Stepwise changes to an antibody Fv directed at the SH2 domain of mouse SH2 domain-containing adapter protein D

An arginine, lying in a loop just beyond a helix, was the most distinctive residue of the site modelled on the SH2 domain of mouse SH2 domain-containing adapter protein D. An antibody Fv facing this site was altered in rounds, with a script choosing changes to apply to the current lead. Both the structures and the effects on binding were predicted by computer, with nothing measured in the laboratory.

Target sequence: WFHGPLSRAEAENLLSLCKEGSYLVRLSETRAQDCILSLRSNQGSMHLKFARTRENQVVLGQHSGPFPSIPELVLHYSARPLPVQGAEHLALLYPV

Starting Fv: VH: QVQLQESGAEVMKPGASVKISCKATGYTFTDAIMEWMKQRPGGGLEYIGEIIPLSGLTYYNEKFKGKATFTADTSSNTAYMQLSSLTSEDSAVYYCARLHRLDSYWGQGTTLTVSS VL: DIELTQSPATLSVTPGDSVSLSCRASQSVYRFLHWYQQKSHEPPRLLIKYASTLASGIPSRFSGSGSGTDFTLSINSVETEDFGMYFCGQLSELPTTFGGGTKLEIK

The two are predicted to dock like this:
């Protein structure tokens, strides 16, 4: 599910063939070292940036608890509503 | 084929501790969360908590904090739950399960009997 | 904690009858509600995932509907192997919680 450098357009192309809850993690095309969660919804693709705390923990959105790394965060949300306003109906179901 | 094999039934005295194992096969152990449940006779299911074997990160239901402790051994693909300070209220069937992902899989259950 | 209330507690039916089981959540769980079947001395078996999606290997006489707080499991033309306990469970929010169950028994 991690794709390394991948543009937003390339991610959307990959996800356009996939069902809701399909997702991937990619490197930002505009910010070196930043990771992006790209996911398929019924209304198209969404792109969410991971953030890091001062303690170098990973968060997603306003309600995410901190995790040691992206894999743990992704596992936590593999069957739970995403902690992002407007995306609470989605989970990370199908890695691409 | 995914399988979760739990350790065998246990009979314990009050005040003792017990460690229940759950061996996972048929999938990559570190790619999933392992959950633990309690079911008393004729009763419903209670969620005890979960562990992420990849990192050892745990979550405990408040009802079981101080009672249950989870560990995972990624070299043997085995999760463990230790129950401490046993009382008769701990007599139940205990399940490990993989509920996160597309399908759920449950261990066969470990019956614990706590009697004086 | 999200409370799941199942009703009725017991259903007594004859094979061939169609039935509906209810599960109500104390707050929205969106579609993150799952249905399990449990027979005596067996672990639970997943029937319906995400409110309405049939799990692998489950007969089409089982169906699920609902979202938010009100959910229904339906069994069209109950067969003798369907008797047992049925639980709903929510994975929307920690801690995971289960309903108290509905016993489906032969009349």
């Amino acid at each position: 599910w991690f794709h390394g450098p991948l543009s937003r357009a390339e991610a959307e192309n990959l996800l356009s063939l996939c069902k809701e809850g399909s997702y991937l993690v990619r490197l930002s095309e505009t910010r070196a070292q930043d990771c992006i969660l790209s996911l398929r919804s019924n209304q198209g693709s969404m792109h969410l940036k991971f953030a890091r705390t001062r303690e170098n923990q990973v968060v997603l959105g306003q309600h995410s608890g901190p995790f040691p790394s992206i894999p743990e965060l992704v596992l936590h949300y593999s069957a739970r509503p995403l902690p992002v306003q407007g995306a609470e109906h989605l989970a990370l179901l199908y890695p691409v | 084929q995914v399988q979760l094999q739990e350790s065998g039934a246990e009979v314990m005295k009050p005040g003792a501790s017990v460690k229940i194992s759950c061996k996972a096969t048929g999938y990559t152990f570190t790619d999933a969360i392992m959950e633990w449940m309690k079911q008393r006779p004729g009763g419903g299911l209670e969620y005890i908590g979960e562990i992420i074997p990849l990192s050892g990160l745990t979550y405990y239901n408040e009802k079981f904090k101080g009672k249950a402790t989870f560990t995972a051994d990624t070299s043997s693909n085995t999760a463990y739950m230790q129950l401490s300070s046993l009382t008769s209220e701990d007599s139940a069937v205990y399940y490990c399960a993989r509920l996160h992902r597309l399908d759920s899989y449950w261990g066969q259950g470990t019956t614990l009997t706590v009697s004086s | 904690d999200i409370e799941l209330t199942q009703s009725p507690a017991t259903l007594s039916v004859t094979p061939g009858d169609s039935v509906s089981l209810s599960c109500r959540a104390s707050q929205s769980v969106y579609r993150f509600l799952h249905w399990y079947q449990q027979k005596s001395h067996e672990p639970p078996r997943l029937l319906i995932k995400y409110a309405s999606t049939l799990a692998s290997g489950i007969p089409s006489r089982f169906s699920g509907s609902g979202s938010g707080t009100d959910f229904t499991l339906s069994i069209n033309s109950v067969e003798t192997e369907d008797f047992g306990m049925y639980f709903c469970g929510q994975l929307s929010e920690l801690p995971t919680t289960f309903g108290g169950g509905t016993k489906l028994e032969i009349k």

Antibody residues are marked HC (heavy chain) or LC (light chain), and unmarked residues belong to the target. Numbering is sequential along each chain. In the starting model, HC E50 formed a salt bridge with the arginine, R80, which was also flanked by LC F32 and LC L94. On the helix, HC I33 lay against L75, while HC I52 and HC S55 met E72.

In round 1, HC D31L/L54K/S55N was predicted to weaken binding greatly. HC D31 in CDR-H1 had only grazed L75, and HC L54 in CDR-H2 had only grazed P71 and E72, but HC S55 had made a hydrogen bond to E72. The variant could not be placed reliably on the target, so its contacts could not explain the loss.

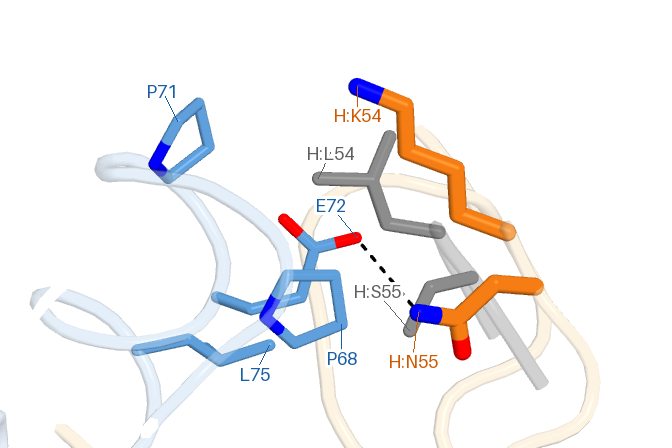
HC S55N and HC L54K near P68, P71, E72 and L75, with old side chains in gray, new ones in orange and target residues in blue. Throughout, dashed lines are the polar contacts of just the one model drawn; the text follows the consensus of the predictions, so the two can differ.

Round 2 tested HC I52F in CDR-H2, which left predicted binding essentially unchanged. Phenylalanine rested against E72 as isoleucine had, and the larger ring found no additional partner. The starting Fv remained the current lead.

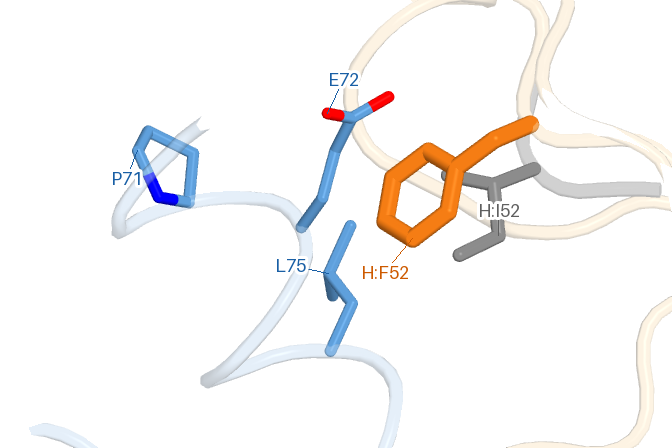
HC I52F beside target P71, E72 and L75.

In round 3, HC S55D/LC Y30K ranked worse. Aspartate lost the serine's hydrogen bond to E72 and set a negative charge beside that glutamate, making repulsion a plausible cause. In CDR-L1, lysine kept the tyrosine's contacts with P81 and E88, although its share in the outcome could not be separated.

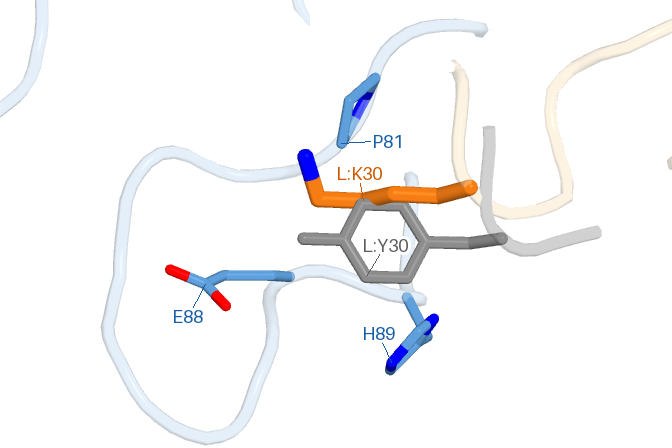
LC Y30K with target P81, E88 and H89.

The round 4 variant, HC D31Y/HC I33T/LC Y30N, was predicted to bind far more weakly. No dependable model of the complex emerged. HC I33 had covered L75, and LC Y30 had covered P81 and E88, so smaller polar replacements may have stripped useful surface from both chains.

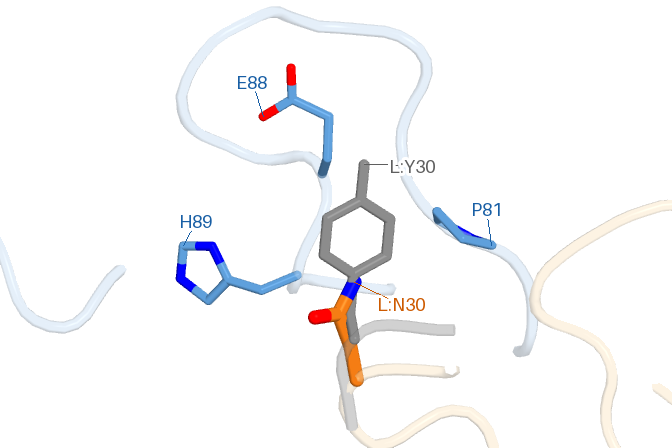
LC Y30N near target P81, E88 and H89.

In round 5, HC I52F/LC L94Y was predicted to strengthen binding and became the current lead. In CDR-L3, tyrosine preserved the leucine's contacts with H76 and R80 and added a hydrogen bond to H76, which a leucine side chain cannot make. HC F52 now reached H76 as well as E72. Nearby, HC L54 met E72, and HC S55 gained contact with P68 and a backbone hydrogen bond to E72, while LC Y30 left P81. Since HC I52F alone had been neutral, the gain probably came from the tyrosine or from the two rings together.

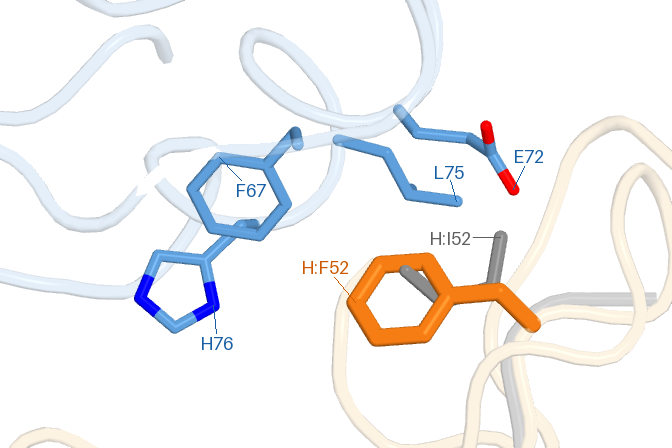
HC I52F among target F67, E72, L75 and H76.

Round 6 introduced HC I33Q/LC Y50F/LC L91R, which ranked better and was carried forward. HC Q33 still touched L75, and LC F50 in CDR-L2 still touched L93 without the tyrosine hydroxyl. LC L91 in CDR-L3 had made a backbone hydrogen bond to R80, whereas the new arginine lay against R80 despite their like charges. HC L99 gained contact with A79, and LC S92 lost contact with P81. Arginines can stack through their flat ends, which may have made the pairing tolerable, but no single change could be credited.

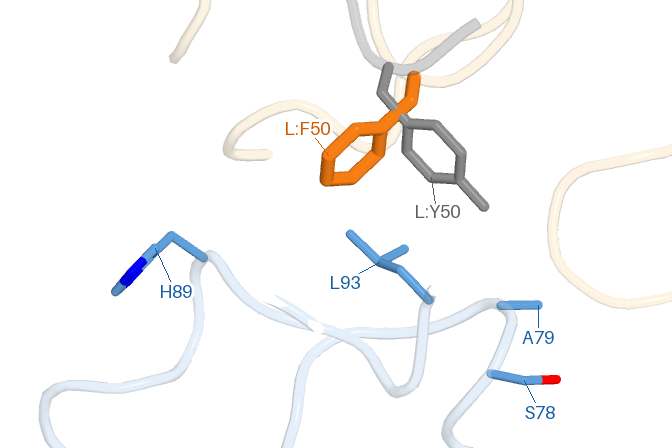
LC Y50F with target S78, A79, H89 and L93.

In round 7, HC F52L/HC L99M/LC F50S was predicted to impair binding severely. HC L52 retained E72 and L75 but traded H76 for F67. HC M99 in CDR-H3 lost the leucine's contact with A79, and the short LC S50 no longer reached L93. The loss of nonpolar contact apparently outweighed a new salt bridge from HC E35 to R80 and a new contact between HC L102 and A79.

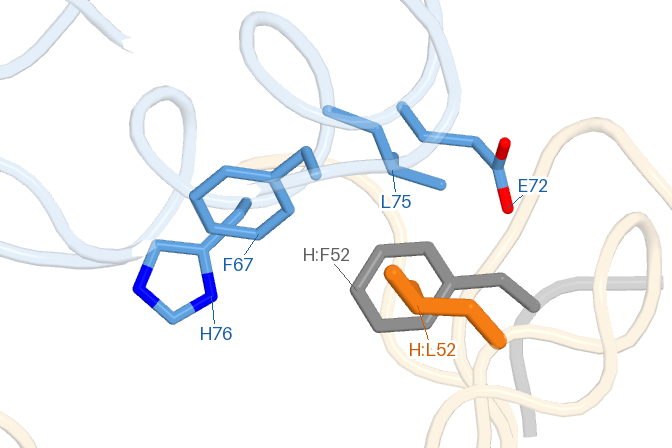
HC F52L among target F67, E72, L75 and H76.

In round 8, HC Q33I was predicted to improve binding, and the variant became the current lead. Both side chains touched L75, but the restored isoleucine probably suited that hydrophobic neighbour better than a polar amide did. This suggested that the gain in round 6 had come from one or both LC changes, which were retained.

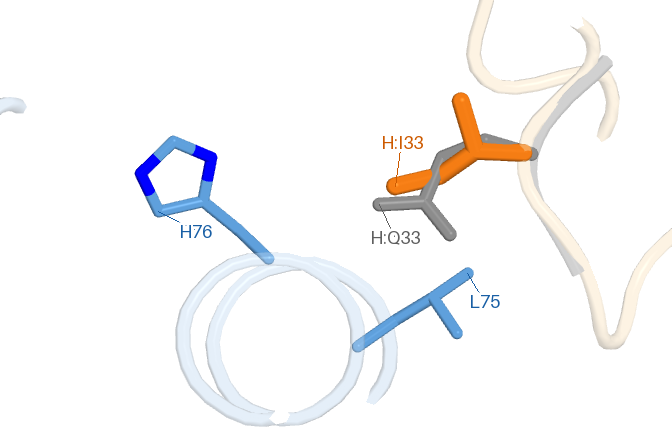
HC Q33I beside target L75 and H76.

Round 9 tested HC E50D in CDR-H2, which ranked about level with the current lead and was not kept. Aspartate, one carbon shorter, gave up the salt bridge and only brushed R80. The contacts did not explain why this cost so little.

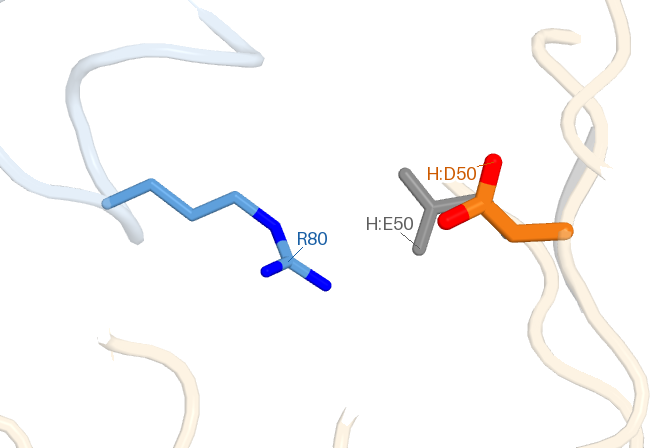
HC E50D beside target R80.

In round 10, LC F32P/R91I/E93P ranked far worse. In the current lead, LC F32 in CDR-L1 spanned A79, R80, P81, H89 and A91, and LC R91 both lay against R80 and bonded to it through the backbone, while LC E93 was peripheral. The variant had no reliable placement. Removing the broad aromatic contact could have been responsible, as could the backbone restrictions imposed by two prolines.

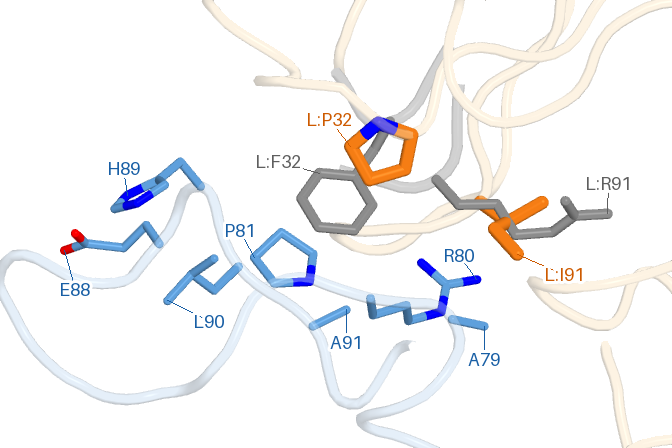
LC F32P and LC R91I, overlaid on the earlier design's pose, with target A79, R80, P81, H89 and A91.

With HC L102I/LC F32L/LC Y94F, round 11 was predicted to weaken binding sharply. HC L102 in CDR-H3 had contacted L93, and LC Y94 had formed hydrogen bonds to both H76 and R80. The new complex was too uncertain to interpret. Loss of the LC F32 ring and loss of the LC Y94 hydroxyl were both plausible causes, even though each substitution looked conservative.

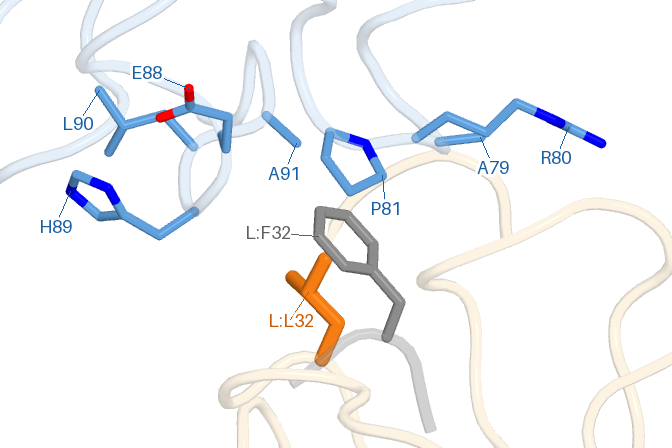
LC F32L with target A79, R80, P81, H89 and A91.

In round 12, HC R101K in CDR-H3 made no appreciable difference to predicted binding. Lysine kept the positive charge and the contact with S78 but lost P95, suggesting that the latter contact mattered little. The arginine was retained.

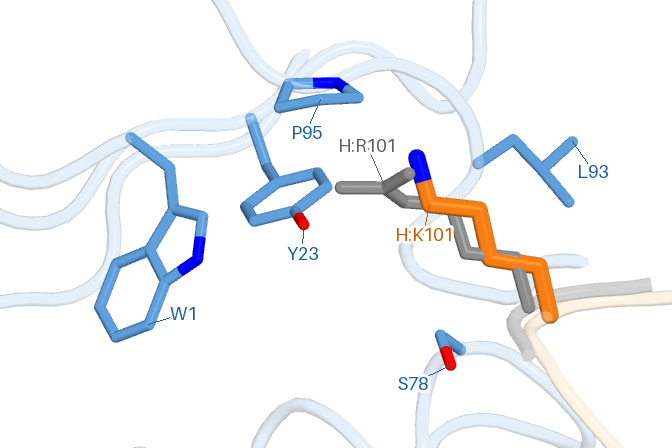
HC R101K near target Y23, S78, L93 and P95.

The round 13 variant, HC A32R in CDR-H1, was predicted to bind more weakly. Like alanine, arginine scarcely reached L75. Elsewhere, HC R101 left P95 for L93 and formed hydrogen bonds to Y23 and the L92 backbone, while LC R91 ceased to lie against R80. The effect may therefore have been indirect, with the bulky side chain disturbing neighbouring loops.

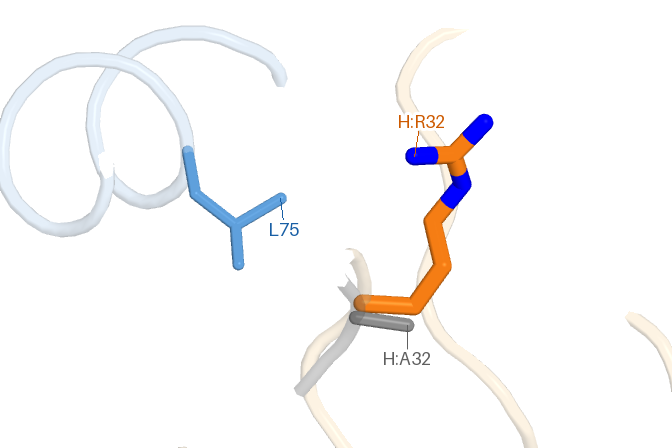
HC A32R beside target L75.

In round 14, LC R91Y ranked about the same as the current lead and was not adopted. Tyrosine kept the backbone hydrogen bond to R80 and removed the like-charge pairing, but it did not rest against R80, and LC Y94 lost its hydrogen bond to that residue. These effects may have cancelled, and a positive charge did not appear necessary here.

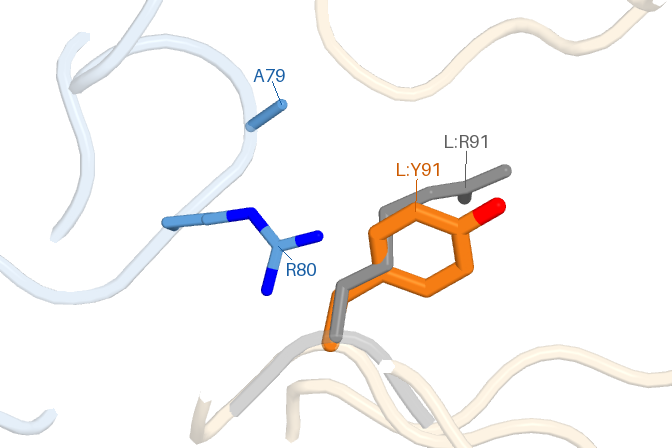
LC R91Y with target A79 and R80.

Round 15 combined LC S92L/Y94W/T96I in CDR-L3 and was predicted to impair binding greatly. Tryptophan lost the tyrosine's hydrogen bonds to H76 and R80, isoleucine lost the threonine's hydrogen bond to R80, and LC R91 lost its backbone bond and close contact there. LC L92 met P81 more fully than serine had, and other nonpolar contacts appeared at A79 and L90, but these seemingly could not replace the polar network.

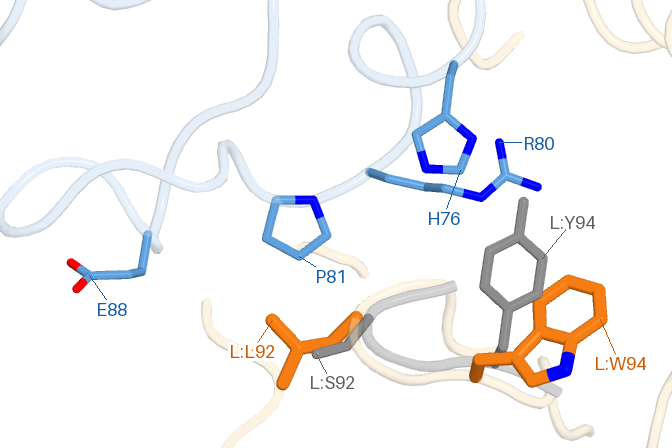
LC Y94W and LC S92L with target H76, R80, P81 and E88.

In round 16, HC S55N/LC F50P ranked far worse. Asparagine still formed a hydrogen bond to E72 but lacked the serine's backbone bond and its contact with P68, and proline made no lasting contact in place of the ring on L93. HC F52, HC L57 and HC R101 also withdrew from E72, P68 and S78, respectively. This widespread loosening probably outweighed new bonds from LC R31 to E20 and the H89 backbone.

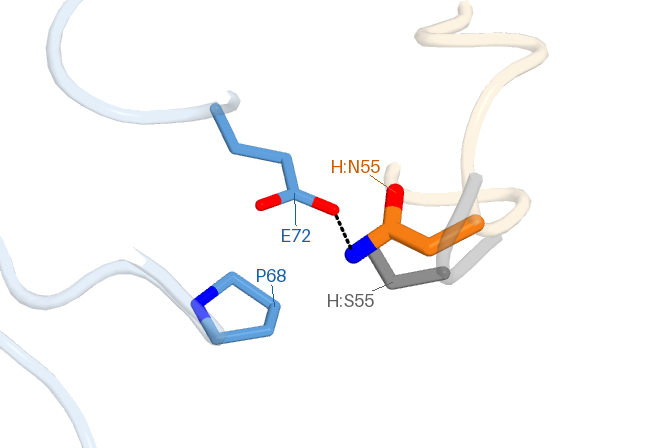
HC S55N beside target P68 and E72.

The round 17 variant, HC A32W/HC L99I/LC Y30T, was predicted to bind much more weakly. Tryptophan reached L75 more fully than alanine had, but HC I99 lost A79, and LC T30 kept H89 while losing E88. HC R101 and HC L102 shifted partners, and LC Y94 lost its hydrogen bond to R80. Rearrangement of CDR-H3 may have contributed, although the changes were not tested separately.

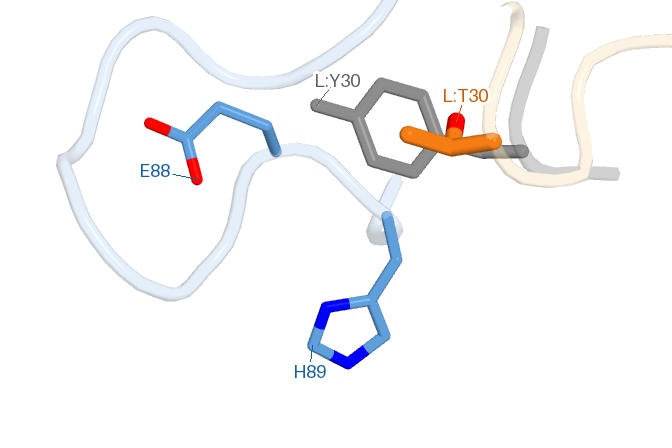
LC Y30T beside target E88 and H89.

In round 18, HC L57F in CDR-H2 left predicted binding much as it was, and leucine was kept. Either side chain lay against F67 and P68, so the ring appeared to add nothing at this patch.

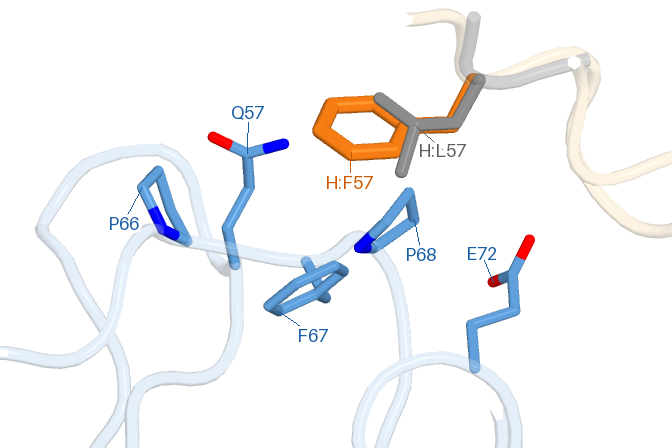
HC L57F near target P66, F67, P68 and E72.

The best design overall was that of round 8, which differed from the start by HC I52F/LC Y50F/LC L91R/LC L94Y. It ranked far better than the starting Fv, and its interface was predicted with confidence.

Final Fv: VH: QVQLQESGAEVMKPGASVKISCKATGYTFTDAIMEWMKQRPGGGLEYIGEIFPLSGLTYYNEKFKGKATFTADTSSNTAYMQLSSLTSEDSAVYYCARLHRLDSYWGQGTTLTVSS VL: DIELTQSPATLSVTPGDSVSLSCRASQSVYRFLHWYQQKSHEPPRLLIKFASTLASGIPSRFSGSGSGTDFTLSINSVETEDFGMYFCGQRSEYPTTFGGGTKLEIK

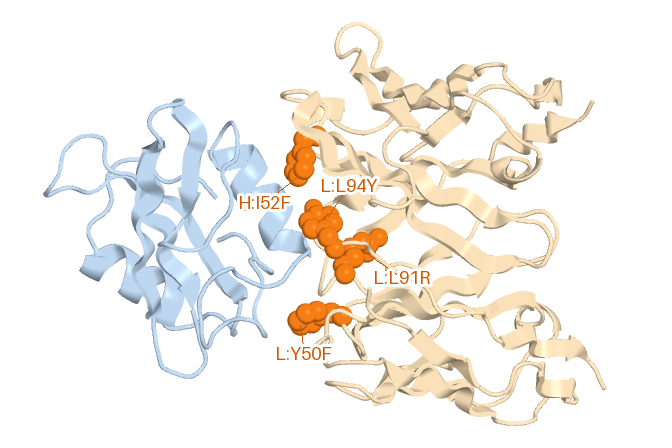
The whole final complex, with the target in pale blue, the Fv in pale orange and side chains that differ from the start as orange spheres.

Taken together, the predictions favored a binder that surrounded R80 and H76 with hydrogen bonds and aromatic surface. The hydroxyl-bearing LC Y94 and LC T96 and the backbone of LC 91 supplied the bonds, while LC F32 covered the adjoining loop. Charge matching at R80 seemed less important, since LC 91 accepted arginine or tyrosine and the HC E50 salt bridge could be lost at little cost. Along the helix, the predictions favored hydrophobic isoleucine at HC 33 against L75, phenylalanine at HC 52 in company with LC Y94, and a small, uncharged hydrogen-bond donor at HC 55 facing E72. Leucine at HC 99 against A79 and an aromatic ring at LC 50 against L93 extended the interface, whereas HC 57 and HC 101 tolerated similar side chains.

The predictions disfavored glutamine at HC 33 and bulk at HC 32. They also disfavored an acid beside E72, prolines in the LC contact loops, smaller replacements for the LC rings and removal of the hydroxyls around R80, although these last preferences were inferred from changes made in combination.